Student: Which surface of the target does this antibody Fv cover?

Tutor: A patch of helices and an adjoining loop on an HPt domain-containing protein from unclassified Bacteroidota. None of these binders has been made or tested; structures and binding effects alike are predictions.

Student: Here is the target sequence: MIQLDLSYLQTISRGDQTFIKEMLTMFLTTTFPELTELKQHAASQSLDMLGSTAHKMKAPIQILGVPVVSDLVLEIETIGKFHVGADSLPQKIELLEGYLKELENQINAILKA

And the starting binder: VH: EVQLQESGPSLVKPSQTLSLTCSVTGDTDTGVKYSWIRKFPGNKLEYMGYINSSGSTYYHPSLKSRISITRDTSKNQYYLQLNSVTTEDTATYYCARGHLSYWGQGTSVTVSS VL: DIVLTQSPATLSVTPGDSVSLSCRASQSVLFFLHWYQQKSHESPRLLIKYASQSVSGIPSRFSGSGSGTDFTLSINSVETEDFGMYFCQQQGPKRDTFGGGTKLEIK

This is the structural model for those sequences.
Amino acid sequence: MIQLDLSYLQTISRGDQTFIKEMLTMFLTTTFPELTELKQHAASQSLDMLGSTAHKMKAPIQILGVPVVSDLVLEIETIGKFHVGADSLPQKIELLEGYLKELENQINAILKA
Amino acid sequence: EVQLQESGPSLVKPSQTLSLTCSVTGDTDTGVKYSWIRKFPGNKLEYMGYINSSGSTYYHPSLKSRISITRDTSKNQYYLQLNSVTTEDTATYYCARGHLSYWGQGTSVTVSS
Amino acid sequence: DIVLTQSPATLSVTPGDSVSLSCRASQSVLFFLHWYQQKSHESPRLLIKYASQSVSGIPSRFSGSGSGTDFTLSINSVETEDFGMYFCQQQGPKRDTFGGGTKLEIK
């Protein structure tokens, strides 16, 4: 199971604790709509758009310190950009969704505290 | 709604100390940092420094020998002191909350004989 | 320090034109890049936060894109109230810095 890591966010917060909760909230409100877009582009075989959507998802995920998820988003972006390996997209997107739901649970637990 | 207002002298002589106050109303979050920024003639913005919720400060290296940022949390006021001013310190001075999402109206300071 | 280079320094346009303003960072700031508008005698107004996130009360003609080192503010169909200064500002792991600004003026 993946575990988020707040150390990067803690560093750039510069002692602003509200910033960390704001970033986690923003992740929840932006990333899941982007996942929905990613699924739509995969279903319509719109690989350039899929690559662009995956590109937008990279940095928010990187700040959560979860390399396995960051690497998966990069793989999906690369498929969209170079139009190679698209047959693997359904499996990769399903795996990504599972990871994002795990992160959502962890983030919600933090926001509740 | 959070409101920030800068106050202090509009004219300071060279070699004197510039002292400005940022008065904050409507902010119930004690975990945020406050920053001072100035805008020079010609529209260049310079980040001067911050004070965070623990009282730790950061100062721009070019200013660190002359600058002090302090606060009085009981009054919800934040202070800028800039020693040994020259005409090059002529600027509009702003305070800003958090990661610069709320700015005061600014106060214009001229350094002149 | 992270240097933000804005280009062009001045952009002269006719109302109704669509424009793009550039901000390039000397090193990656991920998405911690914000755009501000400042008109004469006003404080800066936040237009776009975190590279591409909309801000409540800002017209939808303003949009942001980019990540890492290269960022763009786009204004679709410039209106007369949009003329003024535009600044980018970064909030990366080091201290906050600002770009030199782009002046948007009427042709």

How are the residues named?

Tutor: Numbering runs sequentially along each chain, without an antibody scheme. Binder residues are marked heavy or light; all others are the target's. Each design is compared with the parent sequence, the best so far.

Student: Take heavy G31Q/light F32I/light G92P. Heavy Gly31 shares a backbone hydrogen bond with target Gln17, light Phe32 sits against Tyr8, Ile12, Phe19, Met23 and Ile63, and light Gly92 grazes Arg14. Does binding get better or worse?

Tutor: Far worse, by prediction. No reliable binding arrangement emerges, so there are no new contacts to interpret, and no single substitution can be blamed.

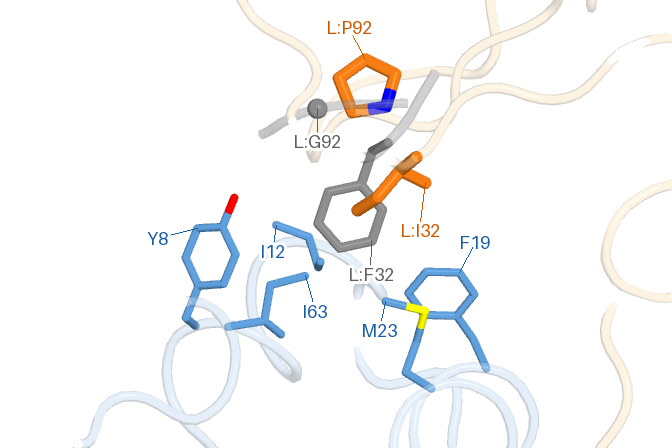
Light F32I/G92P beside target Tyr8, Ile12 and Phe19, with old side chains gray, new ones orange and target residues blue. The close-ups each come from a single predicted structure, whose polar contacts are dashed; only those that persist from model to model count as bonds in the text.

Student: In heavy S53H/light F31R/light Q91F, the serine brushes target Gly15, the original phenylalanine covers Met23, Met26, Ala59, Pro60 and Ile63, and the glutamine meets Phe19. Is the change favourable?

Tutor: No, it is predicted to be unfavourable. Heavy His53 and light Phe91 add hydrogen bonds to the target loop, but light Arg31 only skims Ala59. Uncovering that hydrophobic patch may outweigh the gains.

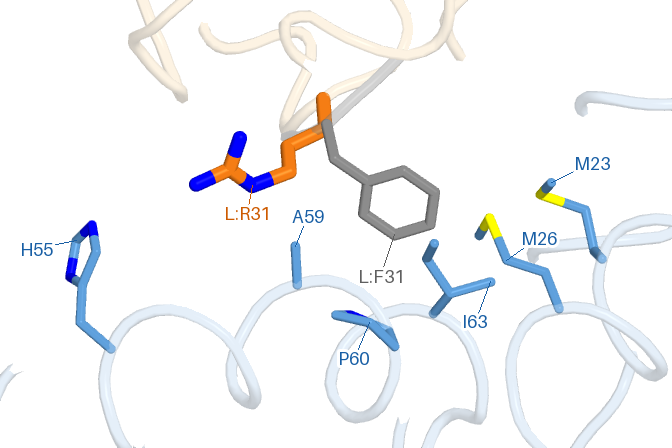
Light F31R with target Met23, Met26, Ala59, Pro60 and Ile63.

Student: Light Arg95 just reaches target Arg14. Is light R95P an improvement?

Tutor: No, it is modelled as a step backward. The proline makes no lasting contact, though other residues gain some. The contacts don't explain the loss; proline may constrain its loop unhelpfully.

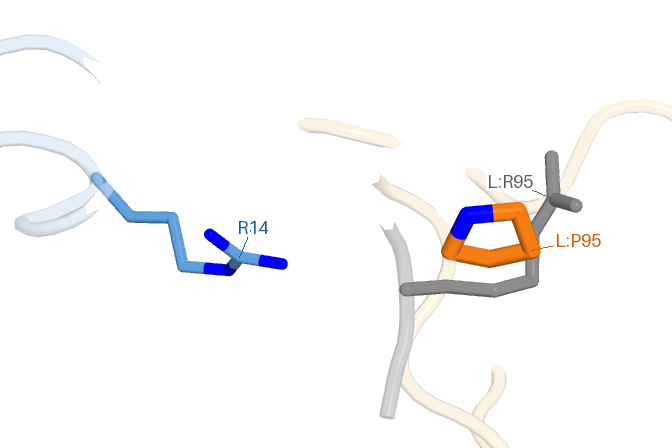
Light R95P with target Arg14.

Student: Heavy S53G/light F32L replaces the serine near target Gly15 and the ring among Tyr8, Ile12, Phe19, Met23 and Ile63. Can it be considered beneficial?

Tutor: No, it is expected to be detrimental, and the binder's placement becomes uncertain. Both designs lacking light Phe32 behave this way, suggesting the ring matters, though neither isolates it.

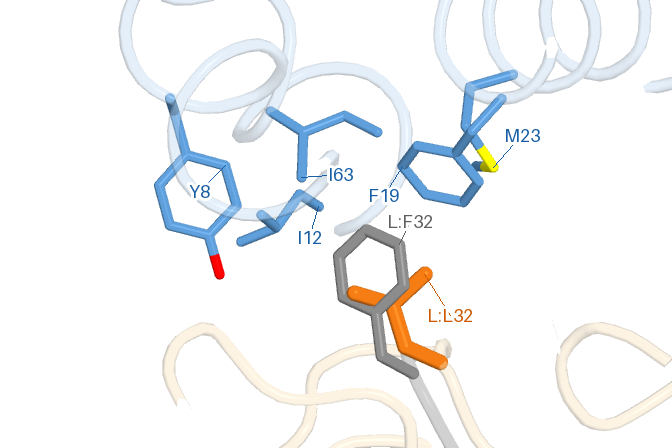
Light F32L with target Tyr8, Ile12, Phe19 and Ile63.

Student: Light Gln91 rests against target Phe19. Does light Q91L undermine what the parent sequence does well?

Tutor: No, it builds on it in the predictions and becomes the parent sequence. The leucine only grazes Arg14, but heavy Asp29, heavy Lys33 and heavy Asn52 gain contacts with Thr18, Asp16 and Gly15, respectively. The benefit may be indirect, through how the heavy chain settles.

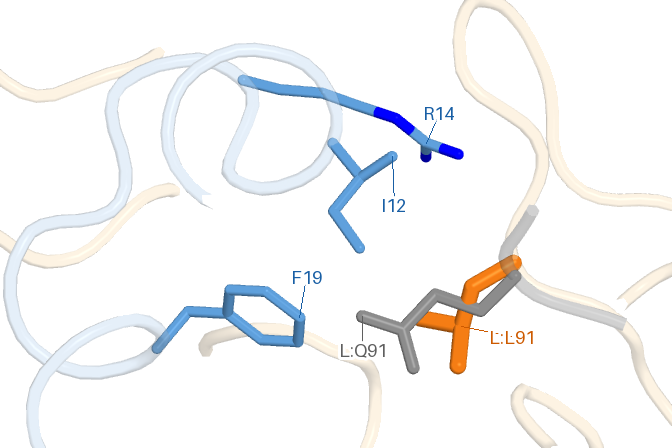
Light Q91L with target Ile12, Arg14 and Phe19.

Student: Heavy Gly31 bonds backbone to backbone with target Gln17. Does heavy G31L bind less well?

Tutor: No, predicted binding is about the same, and glycine stays. Leucine keeps that bond and adds packing against Gln17, apparently to little effect.

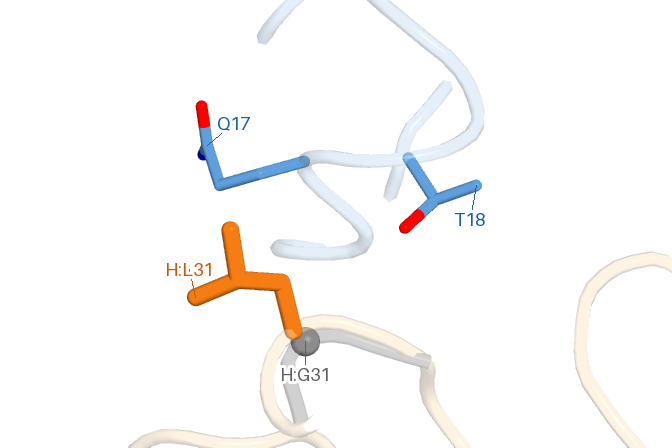
Heavy G31L with target Gln17 and Thr18.

Student: Consider heavy Y50L/light F31Q/light G92D. The tyrosine lies against target Arg14, the phenylalanine covers Met26, Ala59, Pro60 and Ile63, and the glycine's backbone hydrogen-bonds to Arg14. Better or worse?

Tutor: Much worse, as computed, with no dependable bound structure. Putting a polar group on the hydrophobic patch while disturbing Arg14's surroundings could be responsible, but the effects can't be separated.

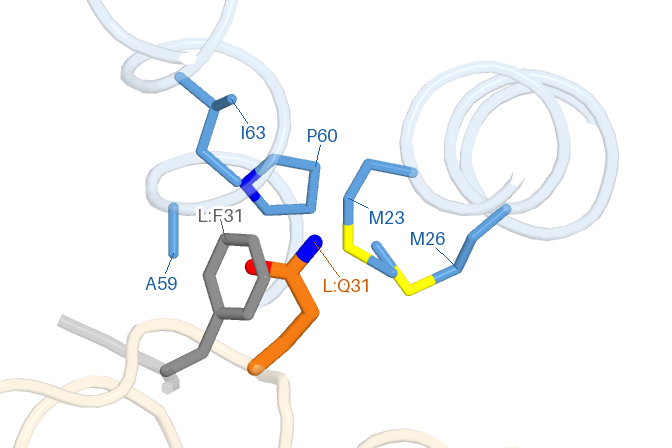
Light F31Q with target Met26, Ala59, Pro60 and Ile63.

Student: Heavy H99F/light F31L changes that same phenylalanine, plus a histidine that touches target Ser13, Asp16 and Phe19 and hydrogen-bonds to Ser13's backbone. Is that favourable?

Tutor: Yes, the prediction is favourable, and both substitutions enter the parent sequence. Heavy Phe99 loses the hydrogen bond but keeps those neighbours, light Leu31 still covers the patch, and heavy Lys33 gains a backbone bond to Asp16. A nonpolar ring may suit Phe19 better, though either substitution could supply the gain.

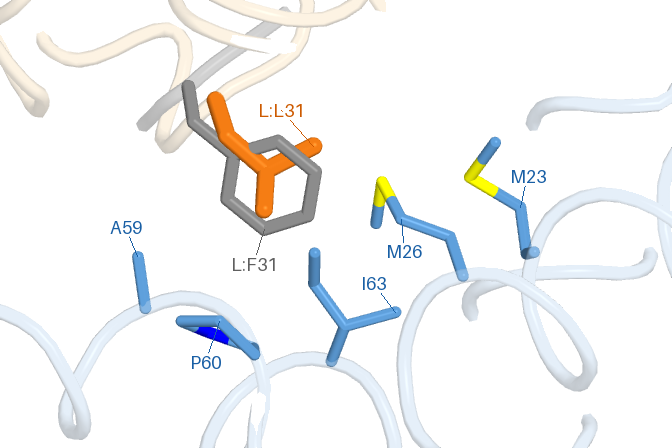
Light F31L with target Met26, Ala59, Pro60 and Ile63.

Student: Light Phe32 now contacts target Tyr8, Ile12, Phe19 and Ile63. Does light F32W improve on the parent sequence?

Tutor: No, it is a predicted setback. Tryptophan hydrogen-bonds to Tyr8 and also reaches Leu9 and Met23, but light Leu31 loses Ile63. The larger ring may crowd a site that fits phenylalanine.

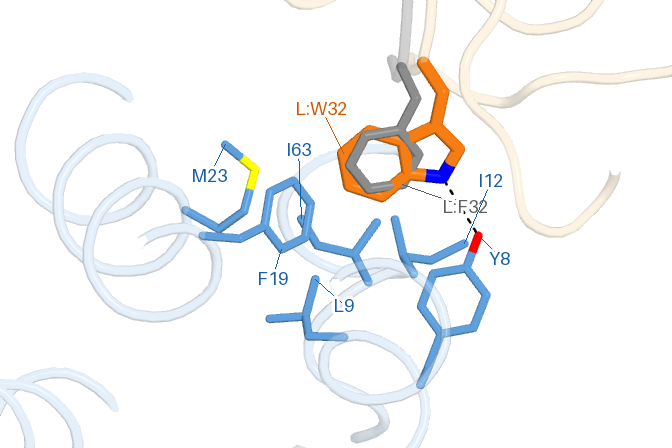
Light F32W with target Tyr8, Leu9, Phe19 and Ile63.

Student: Heavy Lys33 lies along target Arg14 and Asp16, with a backbone hydrogen bond to the latter. Is heavy K33L beneficial?

Tutor: No, it is computed to be inconsequential, so the parent sequence stands. Leucine preserves those contacts, suggesting that lysine's charge contributes little.

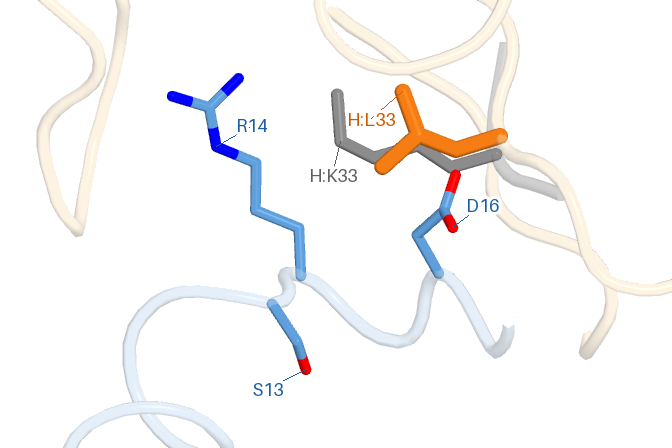
Heavy K33L with target Ser13, Arg14 and Asp16.

Student: In heavy F99W/light K94E, the phenylalanine meets target Ser13, Asp16 and Phe19, and the lysine brushes Arg14. Does the pair undermine the parent sequence?

Tutor: Yes, it weakens predicted binding. Heavy Trp99 also reaches Arg14, and light Glu94 makes a backbone bond to it, but heavy Lys33 loses its packing against Asp16. Either the extra bulk or the charge reversal might be at fault.

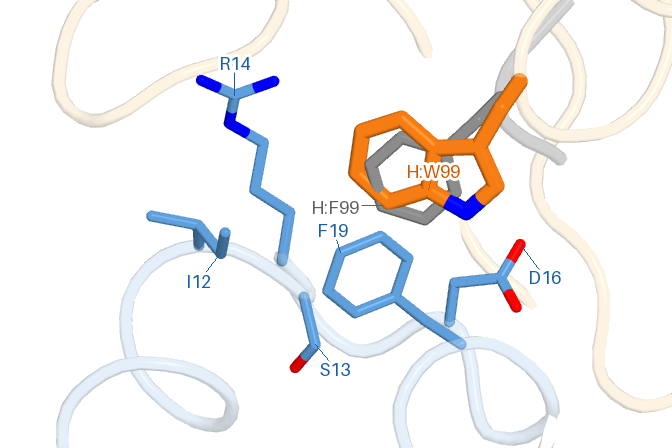
Heavy F99W with target Ser13, Arg14, Asp16 and Phe19.

Student: Light L30I/L31V/P93I alters a leucine on target Tyr8, the leucine over Met26, Ala59, Pro60 and Ile63, and a proline on Ile12. Does it bind less well?

Tutor: Yes, far less well in the model. Light Ile30 spreads from Tyr8 to Ala59, Gln62 and Ile63, and light Ile93 keeps Ile12, but light Val31 retains only Ala59. Valine is plausibly too short to span the patch, although the other substitutions may contribute.

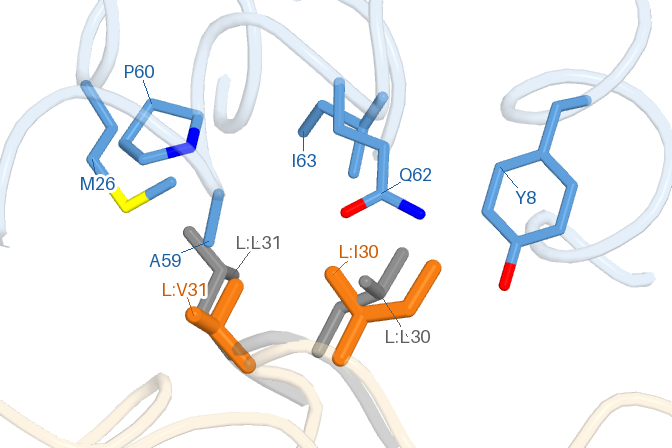
Light L30I/L31V with target Tyr8, Met26, Ala59 and Ile63.

Student: What about heavy K33L/heavy S101D/light D96Y? The lysine contacts target Arg14 and Asp16, the serine has no stable target contact, and light Asp96 forms a salt bridge with Arg14. Does binding get worse or better?

Tutor: Better, the predictions suggest, and all three carry forward. Heavy Leu33 keeps its contacts, heavy Asp101 has no steady ones, and light Tyr96 trades the salt bridge for packing against Arg14. Some contacts with Gly15 and Glu22 disappear elsewhere. Aromatic rings often suit arginine's flat charged group, which could explain the gain, but only heavy K33L appears alone, where it is neutral.

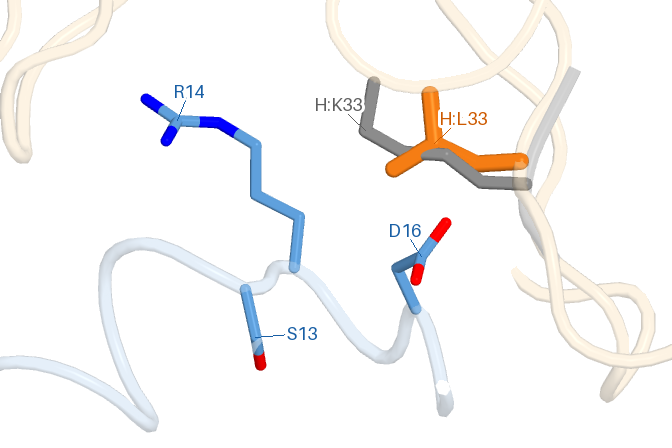
Heavy K33L beside target Ser13, Arg14 and Asp16.

Student: Heavy G31H/light L30W replaces the glycine bonded to target Gln17 and a leucine touching Tyr8, Gln62 and Ile63. Is this favourable?

Tutor: No, it is modelled as strongly unfavourable. Heavy His31 adds a hydrogen bond and packing with Gln17, while light Trp30 loses Tyr8. Since leucine is tolerated in place of heavy Gly31, the bulky tryptophan is the likelier culprit, though that is unproven.

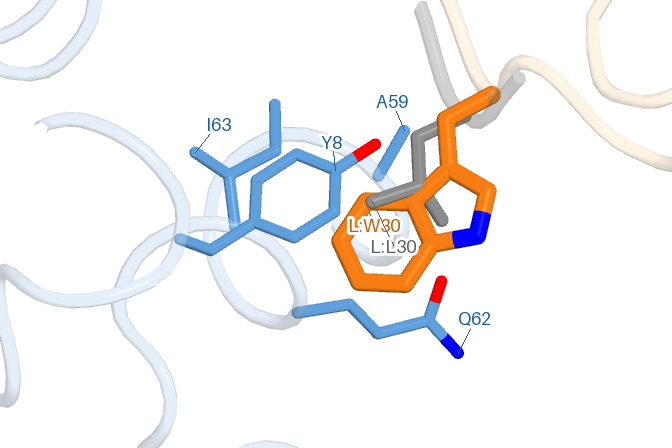
Light L30W with target Tyr8, Gln62 and Ile63.

Student: In heavy V32A/heavy F99T/light Q53K, the valine touches target Asp16, the phenylalanine Ser13, Asp16 and Phe19, and the glutamine Met26. Is it an improvement?

Tutor: No, a large step backward is predicted. Light Lys53 keeps Met26, but heavy Ala32 only skims Asp16 and Thr18, and heavy Thr99 holds just Phe19. The two smaller side chains probably leave the target loop poorly supported.

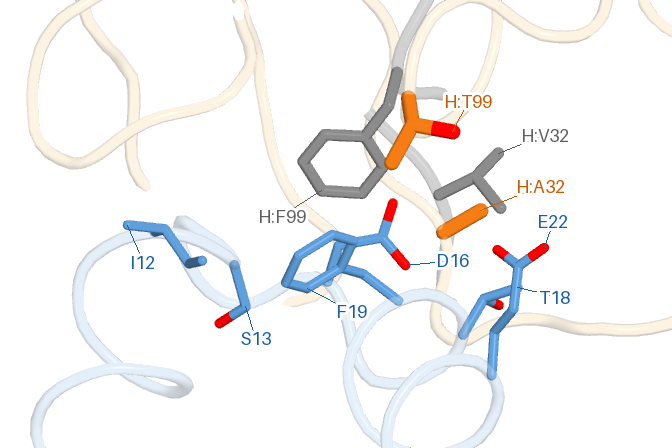
Heavy V32A/F99T with target Ser13, Asp16, Thr18 and Phe19.

Student: Light Phe32 still sits among target Tyr8, Ile12, Phe19 and Ile63. Is light F32W beneficial in the current parent sequence?

Tutor: No, it is expected to be severely detrimental. Tryptophan again bonds to Tyr8 and adds Leu9 and Met23. Those contacts don't explain the loss, though a strained fit remains plausible.

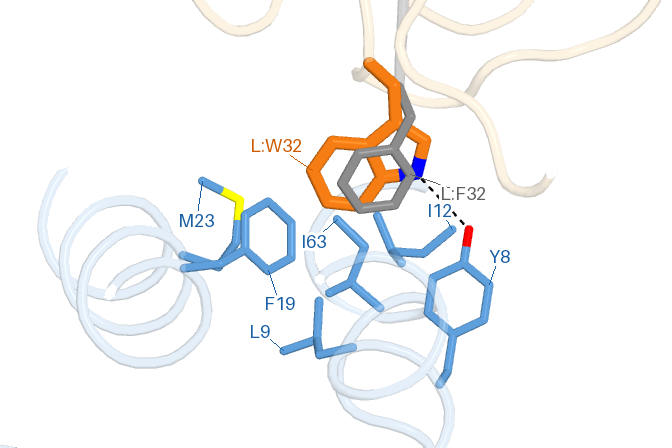
Light F32W with target Tyr8, Leu9, Ile12 and Met23.

Student: Heavy Y34W/light L31F changes a tyrosine without lasting target contact and the leucine over Met26, Ala59, Pro60 and Ile63. Does it undermine the parent sequence?

Tutor: No, it keeps pace in the predictions, though it isn't adopted. Heavy Trp34 finds no steady contact either, and light Phe31 adds Met23. The patch seems to accept leucine or phenylalanine, hinting that heavy H99F matters more in the earlier pair.

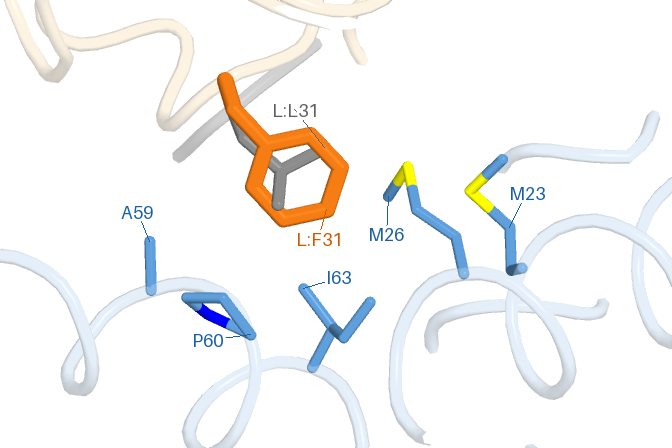
Light L31F with target Met23, Met26, Pro60 and Ile63.

Student: In heavy V32Y/heavy S53Y/light L91M, the valine meets target Asp16, the serine hydrogen-bonds to Gln17, and the leucine grazes Ile12 and Arg14. Does this design bind less well?

Tutor: Yes, computed binding is much poorer. Heavy Tyr32 shifts to Thr18, heavy Tyr53 touches Gln17 without the hydrogen bond, and light Met91 reaches Phe19. Two bulky rings may spoil the fit around the target loop, but the methionine cannot be excluded.

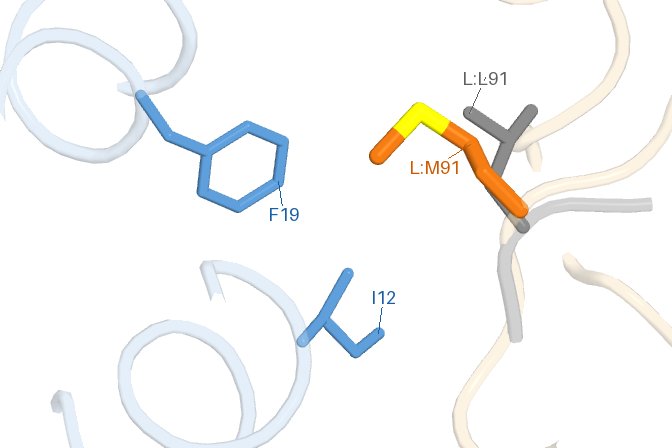
Light L91M with target Ile12 and Phe19.

Student: Which design is best overall?

Tutor: The one carrying heavy K33L/H99F/S101D and light F31L/Q91L/D96Y. It is predicted to bind far better than the starting design, with a confidently modelled interface.

Its sequence is: VH: EVQLQESGPSLVKPSQTLSLTCSVTGDTDTGVLYSWIRKFPGNKLEYMGYINSSGSTYYHPSLKSRISITRDTSKNQYYLQLNSVTTEDTATYYCARGFLDYWGQGTSVTVSS VL: DIVLTQSPATLSVTPGDSVSLSCRASQSVLLFLHWYQQKSHESPRLLIKYASQSVSGIPSRFSGSGSGTDFTLSINSVETEDFGMYFCQQLGPKRYTFGGGTKLEIK

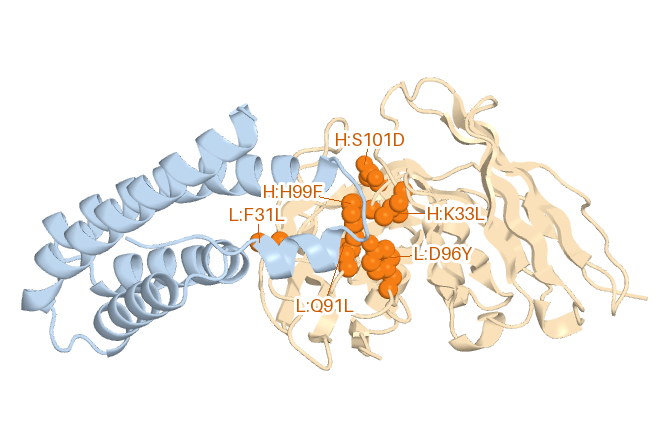
The whole final complex, with the target pale blue, the binder pale orange and side chains that differ from the start as orange spheres.

Student: So what does this target want from a binder?

Tutor: On the helices, the predictions favour hydrophobic side chains of closely matched size. That means light Phe32 among target Tyr8, Ile12, Phe19 and Ile63, and leucine or phenylalanine at light 31 over Met26, Ala59 and Pro60. Light Leu30 and light Tyr50 extend that surface, and light Lys49 forms a salt bridge with Glu22.

Around the target loop, they favour heavy Phe99 against Ser13, Asp16 and Phe19, with heavy Tyr50 and light Tyr96 on Arg14, and backbone hydrogen bonds to Arg14, Asp16 and Gln17. Heavy 33 accepts lysine or leucine, and light Leu91 seems to help indirectly.

They argue against tryptophan at light 32 and proline at light 95. From combined substitutions, and so less certainly, they also disfavour short or polar residues at light 31, losing the ring at light 32, tryptophan at light 30, and shrinking or enlarging heavy Val32 or heavy Phe99. Throughout, a good fit appears to count for more than extra contacts.